# Editing a nanobody against a DUF1819 family protein

The target was a DUF1819 family protein from Carnobacteriaceae, or possibly one domain of it.

Target sequence: MKKNEYSADLVNKGFWFTEFKKTIELYQAGKTSKEIRKMQEEENVYLAPSPDTGKRMVSTLRKRVECLPPEIVDQFLSFDISTQKMINLLTIMKNNMLFFEFMYEVYREERMLGKKELSDSSLRIFFKNKAQQSEKVASFTDATIKRLLSAYKTFLRESGLLEGSTDHYAANTLDVQLENSIKRSDWEPYYKAIMGVA

Starting nanobody, numbered sequentially along the chain like the target: QVQLVESGGGLVQAGGSLRLSCAASGLTFSTYSVGWFRQAPGKEREFVAAITWGGNTIYADSVKGRFTISRDNSKNTQYLQMNSLKPEDTAVYYCAASKYNAPGLWEELGYWGQGTQVTVSS

Predicted structure:
């Protein structure tokens, strides 16, 4: 993956599930990425609050859908909503190395250890450790770190990995078709992250 | 190594019919979704018709009822039967194939032919 560099981009990118699902629907109807861009510019198809946000949505959601294998995209609308949201989370991890490493090194490990909730200290320790390995992460301001903590928790809540609006870990069961598609592929690290396994 | 080769284009009067063919080498159409896009001068390439690998057909609204897509797996070939042609159908028609059923992803995730010209005169 070309995304071997850390970034704070997720402070400006929402979970955008409704818009992710719409993007897949448009692709299935034959709308190209260029056509979707025009629809956003001319009709605000994603209902973005500003032109700049709409532009980020177009480019971000294209990358999320394009990284998925065909069997997942083709079956997407037949999955239940919780599975659709999990697929969106998988694409966020695929497109953001820092968030993936948080999921793999912190979330996964805490679930294996049986911890009951995600603490702010676990997140801050994660960023502190990455700052020792990366000048980019070391350059993040305290304000940026606070926004990343909030974004990471929002993604976990929206995907159902935290209960409701809390920091409590939720049980996670994975659709059998989705599991079969990712468990024995180059998606295996992302599968291990969400399932909390070795 | 994959090649898609279109044929059957040409000049036809409005109201007439044409049948486009696309033969594939280097891939087996029966395991791919296959279809057609077109591009008129000065316009963006647009979706026309597709058969998903599972057998479902999808048509753009502008061609429904007039165009029929089909394939012959024994010949590794797909066809576009175009009836009741209008001057607005004038375009270069491109054969395409993809592992994805969603035709909107094919520009980045598909294989493409070189195109065949269809001209509909009034």
């Amino acid at each position: 993956m070309k995304k071997n560099e850390y970034s704070a981009d997720l402070v400006n990118k929402g979970f955008w599930f409704t818009e992710f699902k719409k993007t897949i629907e448009l692709y299935q109807a034959g709308k190209t990425s260029k056509e979707i861009r025009k629809m956003q510019e001319e009709e605000n198809v994603y209902l973005a609050p500003s032109p700049d946000t709409g532009k980020r949505m177009v480019s971000t959601l294209r990358k999320r859908v394009e990284c998925l294998p065909p069997e997942i995209v083709d079956q997407f609308l037949s999955f239940d909503i919780s599975t659709q949201k999990m697929i969106n989370l998988l694409t966020i991890m695929k497109n953001n190395m820092l968030f993936f490493e948080f999921m793999y090194e912190v979330y996964r490990e805490e679930r294996m250890l049986g911890k009951k909730e995600l603490s702010d200290s676990s997140l801050r320790i994660f960023f502190k450790n990455k700052a020792q390995q990366s000048e980019k992460v070391a350059s993040f301001t305290d304000a940026t770190i606070k926004r990343l903590l909030s974004a990471y928790k929002t993604f976990l809540r929206e995907s159902g990995l935290l209960e409701g609006s809390t920091d409590h870990y939720a049980a996670n069961t994975l659709d059998v078709q989705l599991e079969n598609s990712i468990k024995r592929s180059d998606w295996e690290p992302y599968y291990k992250a969400i399932m909390g396994v070795a | 190594q994959v090649q898609l080769v279109e044929s059957g284009g040409g000049l036809v009067q409005a109201g007439g019919s044409l049948r486009l063919s696309c033969a594939a080498s280097g891939l087996t159409f029966s395991t791919y979704s296959v279809g057609w896009f077109r591009q008129a001068p000065g316009k963006e390439r647009e979706f026309v018709a597709a058969i998903t690998w599972g057998g479902n057909t999808i048509y753009a609204d502008s061609v429904k009822g007039r165009f029929t897509i089909s394939r012959d797996n024994s010949k590794n070939t797909q066809y576009l039967q175009m009836n009741s042609l209008k001057p607005e159908d004038t375009a270069v028609y491109y054969c395409a194939a993809s592992k994805y059923n969603a035709p909107g992803l094919w520009e980045e995730l598909g294989y493409w032919g070189q195109g065949t010209q269809v001209t509909v005169s009034s």

However plausible they seem, all structures and binding effects here were computed, not measured.

## Step 1: L105N

Bearing L105N, the binder was predicted to bind much less strongly than the starting design, which remained the template. Leu105, in the binder's CDR3 loop, had rested against the target's helical residues Tyr27 and Val65. With asparagine, no reliable bound arrangement emerged. A polar amide is probably a poor substitute for leucine on this hydrophobic patch.

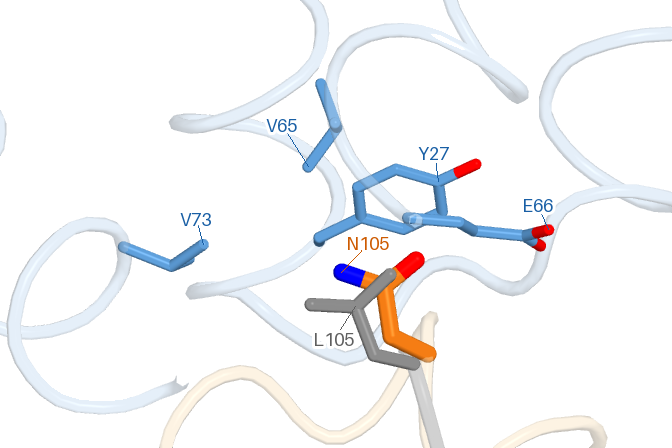
L105N overlaid on the earlier pose, with the old side chain gray, the new one orange, and target Tyr27, Val65, Glu66 and Val73 blue. These views use one predicted model apiece and draw its polar contacts as dashes; the description keeps to bonds found in a majority of the models.

## Step 2: G104I

Carrying G104I, the binder was greatly impaired in predicted binding relative to the template. Gly104 in CDR3 had formed a backbone-to-backbone hydrogen bond with target Tyr27, and the variant could not be placed with confidence. Glycine lets backbones approach closely and permits unusual turns, so isoleucine may have crowded the target or distorted the loop.

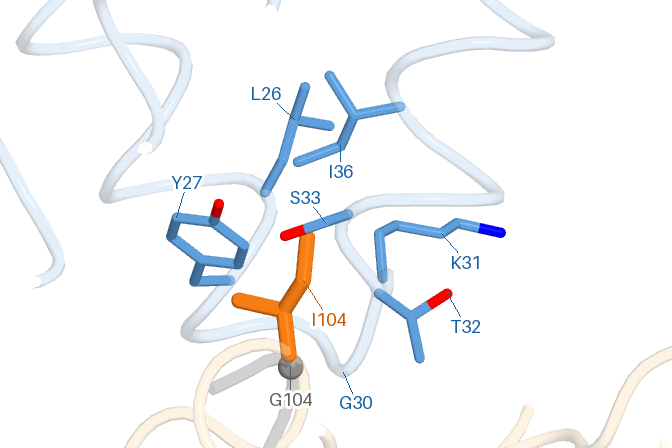
G104I overlaid on the earlier pose, near target Tyr27, Gly30 and Lys31.

## Step 3: W53R

The predicted effect of W53R on affinity was beneficial. Trp53 in CDR2 had only grazed Asp74, on a target helix, whereas arginine formed a salt bridge with it. A long, positively charged side chain suits an exposed carboxylate, which probably explains the gain. This variant became the template.

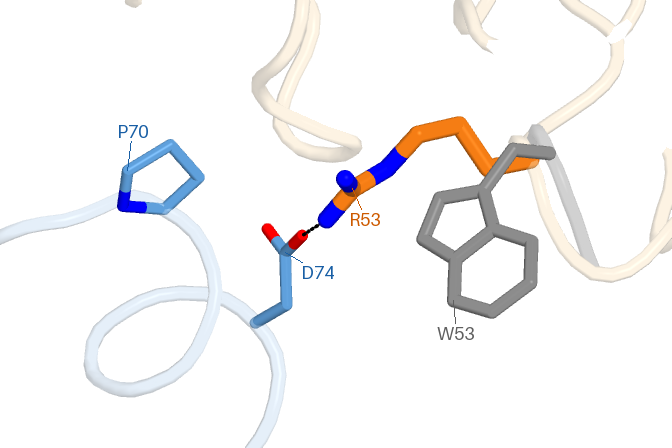
W53R beside target Pro70 and Asp74.

## Step 4: K99D

With K99D, the binder was expected to bind less strongly than the template. Lys99 in CDR3 lay against target Pro70, and so did aspartate, so the contacts did not explain the loss. One possibility is that negative charge was unwelcome near a target surface that includes Glu66 and Asp74.

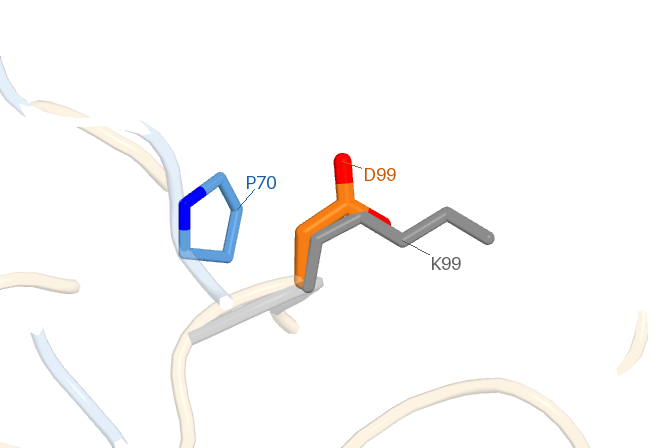
K99D beside target Pro70.

## Step 5: N101H and L105Y

Carrying N101H and L105Y, the binder fell far below the template in modelled binding. Asn101 in CDR3 had touched target Asp74 and hydrogen-bonded to it through its own backbone, while Leu105 had covered target Tyr27 and Val65. The variant had no dependable binding geometry. Both edits introduced bulkier rings, and either could have disturbed the fit.

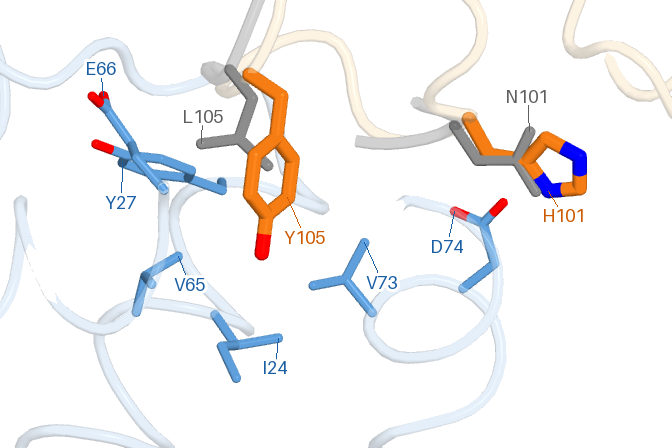
N101H and L105Y with target Tyr27, Val65, Val73 and Asp74.

## Step 6: L105F and E107A

The computed effect of L105F and E107A on affinity was detrimental. Phe105 kept leucine's contacts with target Tyr27 and Val65 and also reached Glu66 and Val73. In the same loop, Glu107 had brushed target Thr32 and Lys34, while alanine made no lasting contact. Neither edit could be blamed alone, but touching more of the target did not guarantee a better design.

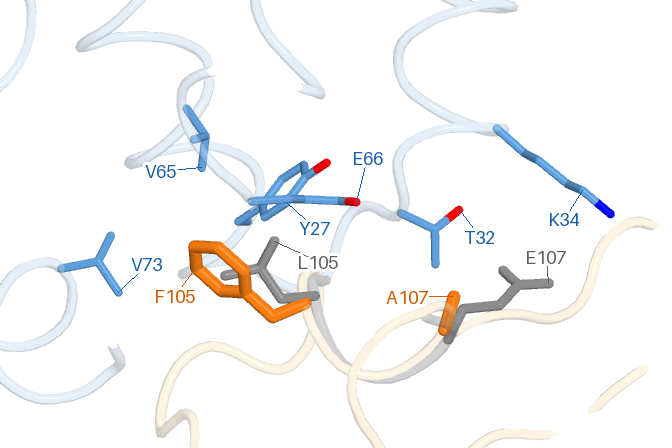
L105F and E107A with target Tyr27, Thr32, Lys34, Val65, Glu66 and Val73.

## Step 7: G104Q

Bearing G104Q, the binder was predicted to bind far more weakly than the template. No convincing complex was found, where glycine had allowed a backbone hydrogen bond to target Tyr27. Glutamine is polar and flexible, yet it fared as poorly as isoleucine, suggesting that the difficulty lay in having a side chain here at all.

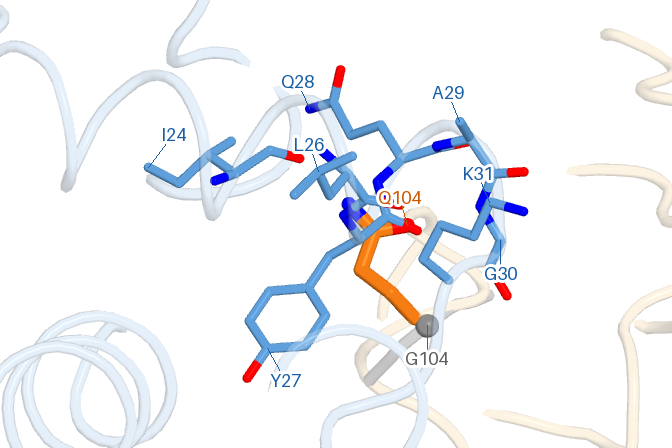
G104Q overlaid on the earlier pose, near target Tyr27, Gln28 and Gly30.

## Step 8: Y32L

Carrying Y32L, the binder was essentially unchanged from the template in predicted binding. Position 32 lies in the binder's CDR1, and neither tyrosine nor leucine there touched the target consistently. That probably explains why the ring and its hydroxyl were dispensable. The template kept Tyr32.

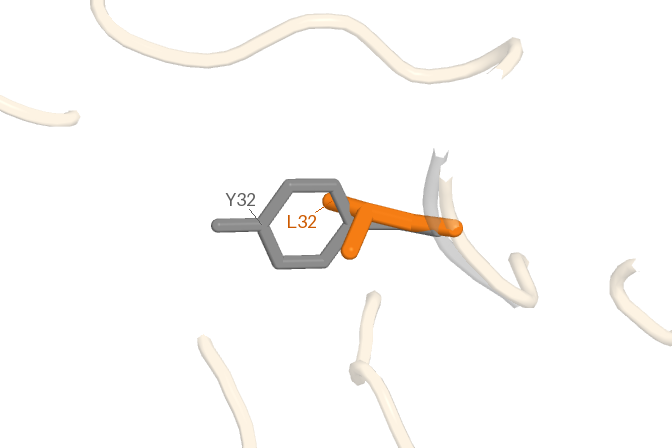
Y32L, with no target residue close enough to be drawn.

## Step 9: N101D and L109P

The expected effect of N101D and L109P on affinity was detrimental. Asp101 retained the backbone hydrogen bond and contact with target Asp74, but set a negative charge beside it. Pro109 in CDR3 gave up leucine's contact with target Glu66.

Elsewhere, binder Tyr100 lost touch with target Pro69, and binder Glu108 with Glu66, although the binder's framework residue Glu44 gained a salt bridge to target Lys34. Charge repulsion, a loop reshaped by proline, or both could have outweighed that gain.

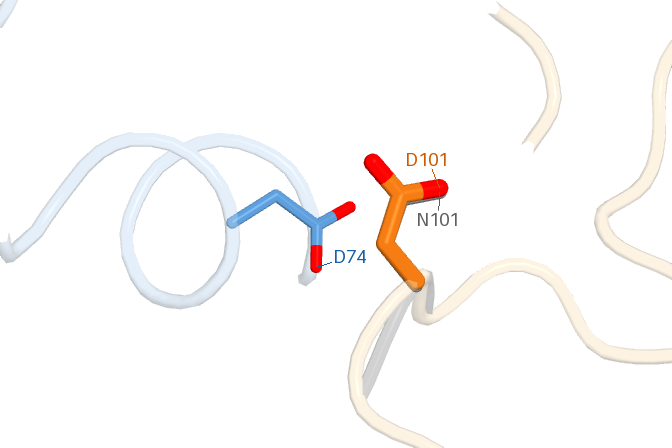
N101D beside target Asp74.

## Step 10: K99S and E107D

With K99S and E107D, the binder was predicted to bind about as strongly as the template, which was retained. Ser99 still met target Pro70. Asp107 skimmed target Thr32 without reaching Lys34, and binder Leu109 lost its contact with target Glu66. Unless the edits offset each other, lysine was not essential at 99, and the loss in step 4 more likely reflected something particular to aspartate.

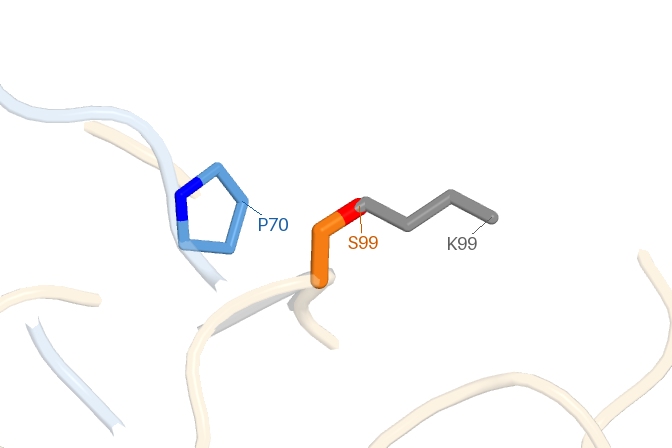
K99S beside target Pro70.

## Step 11: P103N and G104D

Carrying P103N and G104D, the binder was severely impaired in computed binding relative to the template. Pro103 in CDR3 had nestled against target Gln28 and Gly30, where a helix gives way to a loop, with Gly104 bonded to the backbone of target Tyr27. The variant could not be positioned reliably. Earlier results suggested that losing glycine was enough, leaving the importance of proline unresolved.

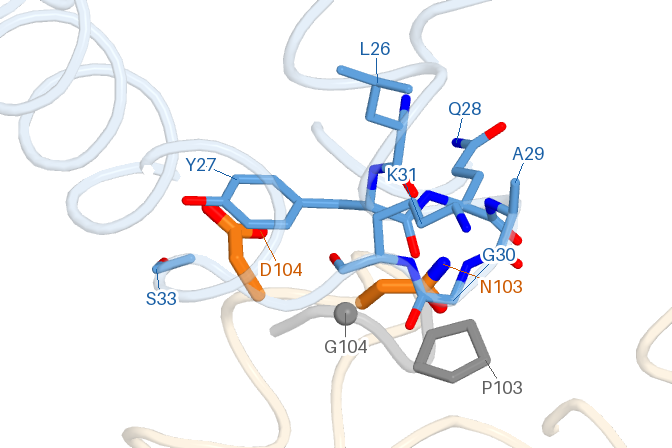
P103N and G104D overlaid on the earlier pose, near target Tyr27, Gln28 and Gly30.

## Step 12: L105I

Little or no effect on affinity was expected from L105I, and the template kept leucine. Isoleucine stayed against target Tyr27 but touched Glu66 instead of Val65, while binder Glu107 settled against target Lys34. Taken with the asparagine and aromatic variants, this suggested that position 105 suits a medium-sized aliphatic side chain, with some freedom in its branching.

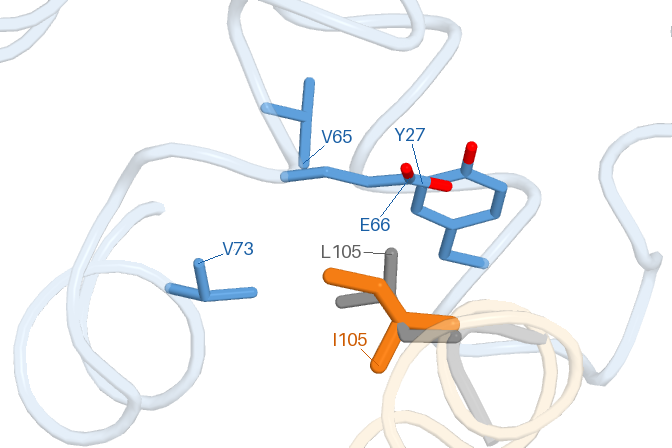
L105I with target Tyr27, Val65, Glu66 and Val73.

## Step 13: Y100H and N101Q

Bearing Y100H and N101Q, the binder was predicted to bind much less strongly than the template. Tyr100 in CDR3 had hydrogen-bonded to the backbone of target Leu68 and lain across Pro69, Pro70 and Val73. Histidine kept only the Pro70 contact, and binder Leu109 lost target Glu66.

Gln101 preserved asparagine's interactions with target Asp74 and added a further hydrogen bond to it. The lost tyrosine contacts were therefore the likelier cause, although the edits were not separated.

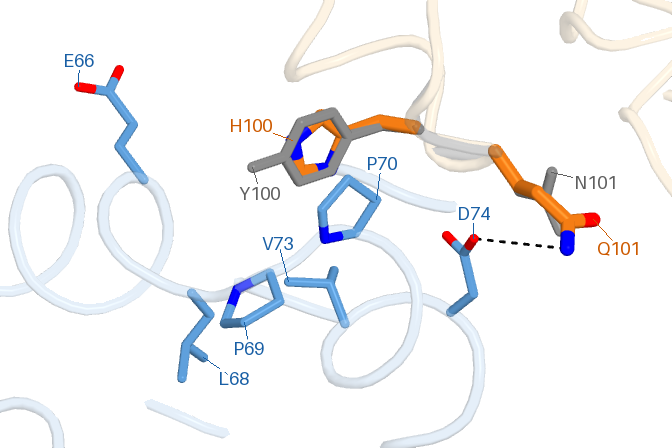
Y100H and N101Q with target Leu68, Pro69, Pro70, Val73 and Asp74.

## Step 14: G104Q and E108N

Carrying G104Q and E108N, the binder ranked far below the template in predicted binding. Glu108 in CDR3 had contacted target Arg62 and Glu66, forming a salt bridge with Arg62 that neutral asparagine cannot make. No trustworthy complex emerged. G104Q alone had already done the same, probably by disrupting the close approach to target Tyr27, so this step revealed little about position 108.

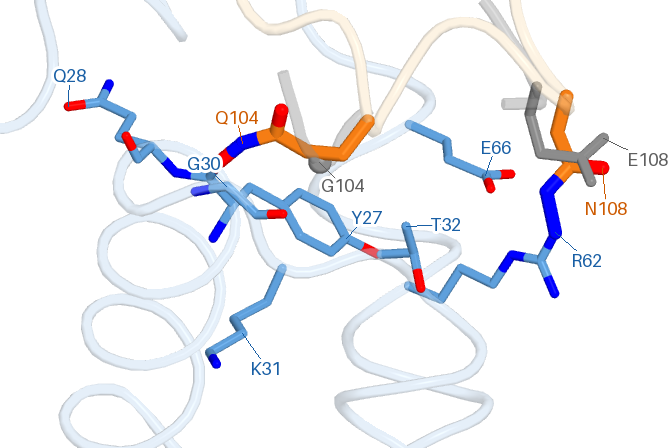
G104Q and E108N with target Tyr27, Gly30, Arg62 and Glu66.

## Step 15: R53K and E107W

The modelled effect of R53K and E107W on affinity was detrimental. Lys53 maintained the salt bridge to target Asp74, while Trp107 made no persistent contact where glutamate had brushed target Thr32 and Lys34. Binder Glu44 gained a salt bridge to Lys34, and binder Leu109 lost target Glu66. Lysine may have paired less well than arginine, or tryptophan may have fitted poorly; the contacts did not settle which.

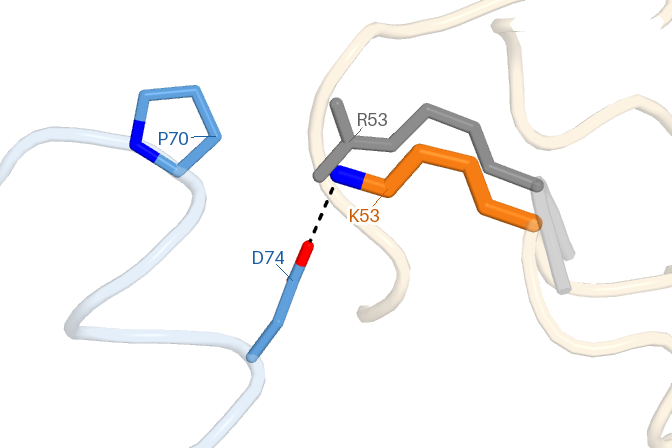
R53K beside target Pro70 and Asp74.

## Step 16: Y32L and E107P

With Y32L and E107P, the binder was predicted to bind more strongly, and it became the template. Binder Leu32 still made no stable contact, but Pro107 sat against Thr32 in the target's loop, which glutamate had only grazed. Binder Glu44 formed a salt bridge with target Lys34, while binder Glu108 came close to the like-charged target Glu66.

Because Y32L alone had been neutral, E107P probably supplied the gain, though it was never tried alone. Proline may have both improved the local fit and stiffened CDR3. The Glu44 bridge was not sufficient by itself, having also appeared in steps 9 and 15.

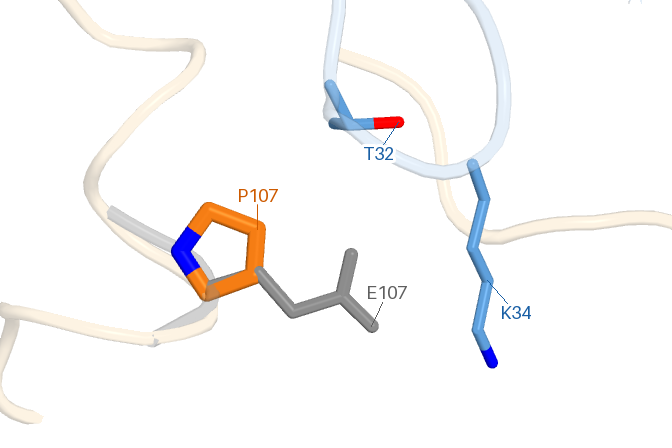
E107P beside target Thr32 and Lys34.

## Step 17: Y100P and A102R

Carrying Y100P and A102R, the binder was greatly impaired in predicted binding relative to the new template, and no credible bound arrangement was found. Proline removed the side chain that had spanned target Leu68, Pro69, Pro70 and Val73. Arginine added bulk and charge where the small CDR3 residue Ala102 had fitted against target Tyr27 and Gln28. Either change could have been responsible.

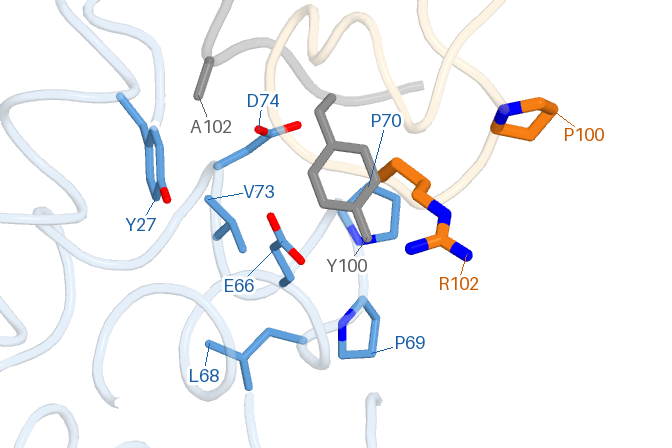
Y100P and A102R overlaid on the earlier pose, near target Tyr27, Leu68, Pro69, Pro70 and Val73.

## Step 18: Y100S

The predicted effect of Y100S on affinity was strongly detrimental. Serine lost the hydrogen bond to target Leu68 and the contacts with Pro69 and Val73, only skimming Pro70 and Asp74. Binder Lys99 also came away from Pro70. This single edit showed that a hydroxyl was not enough: tyrosine's ring probably both covers the hydrophobic surface and holds its hydroxyl within reach of the target's backbone.

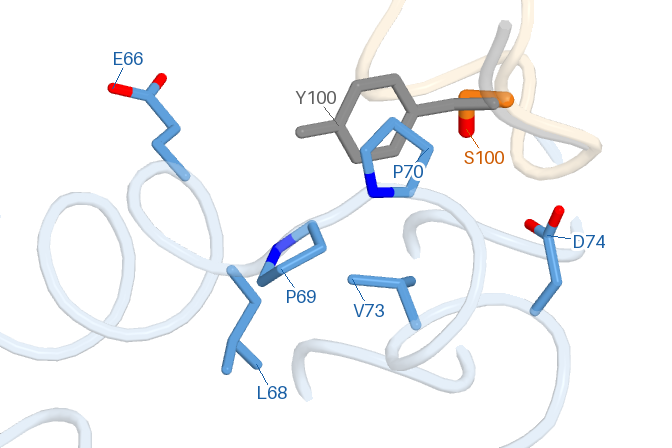
Y100S with target Leu68, Pro69, Pro70, Val73 and Asp74.

## The final design

The best design came from step 16 and carried Y32L, W53R and E107P. It was predicted to bind far better than the starting nanobody, with a confidently modelled interface.

Final sequence: QVQLVESGGGLVQAGGSLRLSCAASGLTFSTLSVGWFRQAPGKEREFVAAITRGGNTIYADSVKGRFTISRDNSKNTQYLQMNSLKPEDTAVYYCAASKYNAPGLWPELGYWGQGTQVTVSS

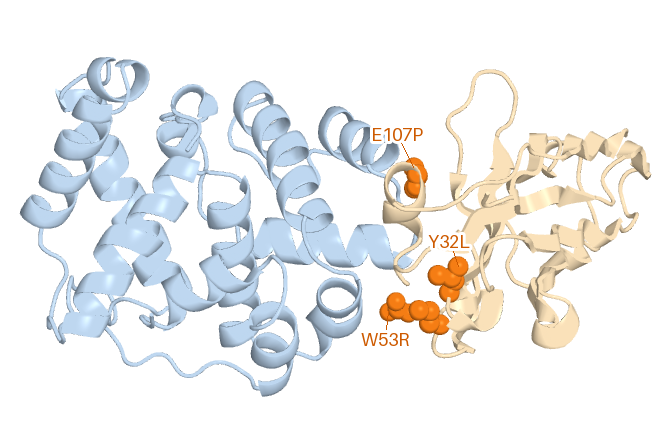
The final complex, with the target pale blue, the binder pale orange and the side chains that differ from the start as orange spheres.

## What this target wants from a binder

The predictions favor an interface carried by CDR3. Its clearest requirements are tyrosine at 100, reaching the target's Leu68 backbone across Pro69, Pro70 and Val73; glycine at 104, bonding to the backbone of target Tyr27; and leucine or isoleucine at 105, against that same tyrosine. Binder Asn101, Ala102, Pro103 and Glu108 also contact the target and are reasonable to keep, though none was edited alone.

Around this core, the predictions favor arginine at binder position 53, facing target Asp74, and probably proline at 107, against target Thr32. The salt bridge predicted for Arg53 when it was introduced was not among the final model's contacts, so that explanation remains tentative. Binder position 32 accepts tyrosine or leucine, and 99 appears to tolerate serine.

The predictions argue against replacing Gly104 or Tyr100, and against asparagine at 105 or aspartate at 99. Aromatic rings at 105 and a negative charge at 101, next to target Asp74, also look unfavorable, although that evidence comes only from paired edits.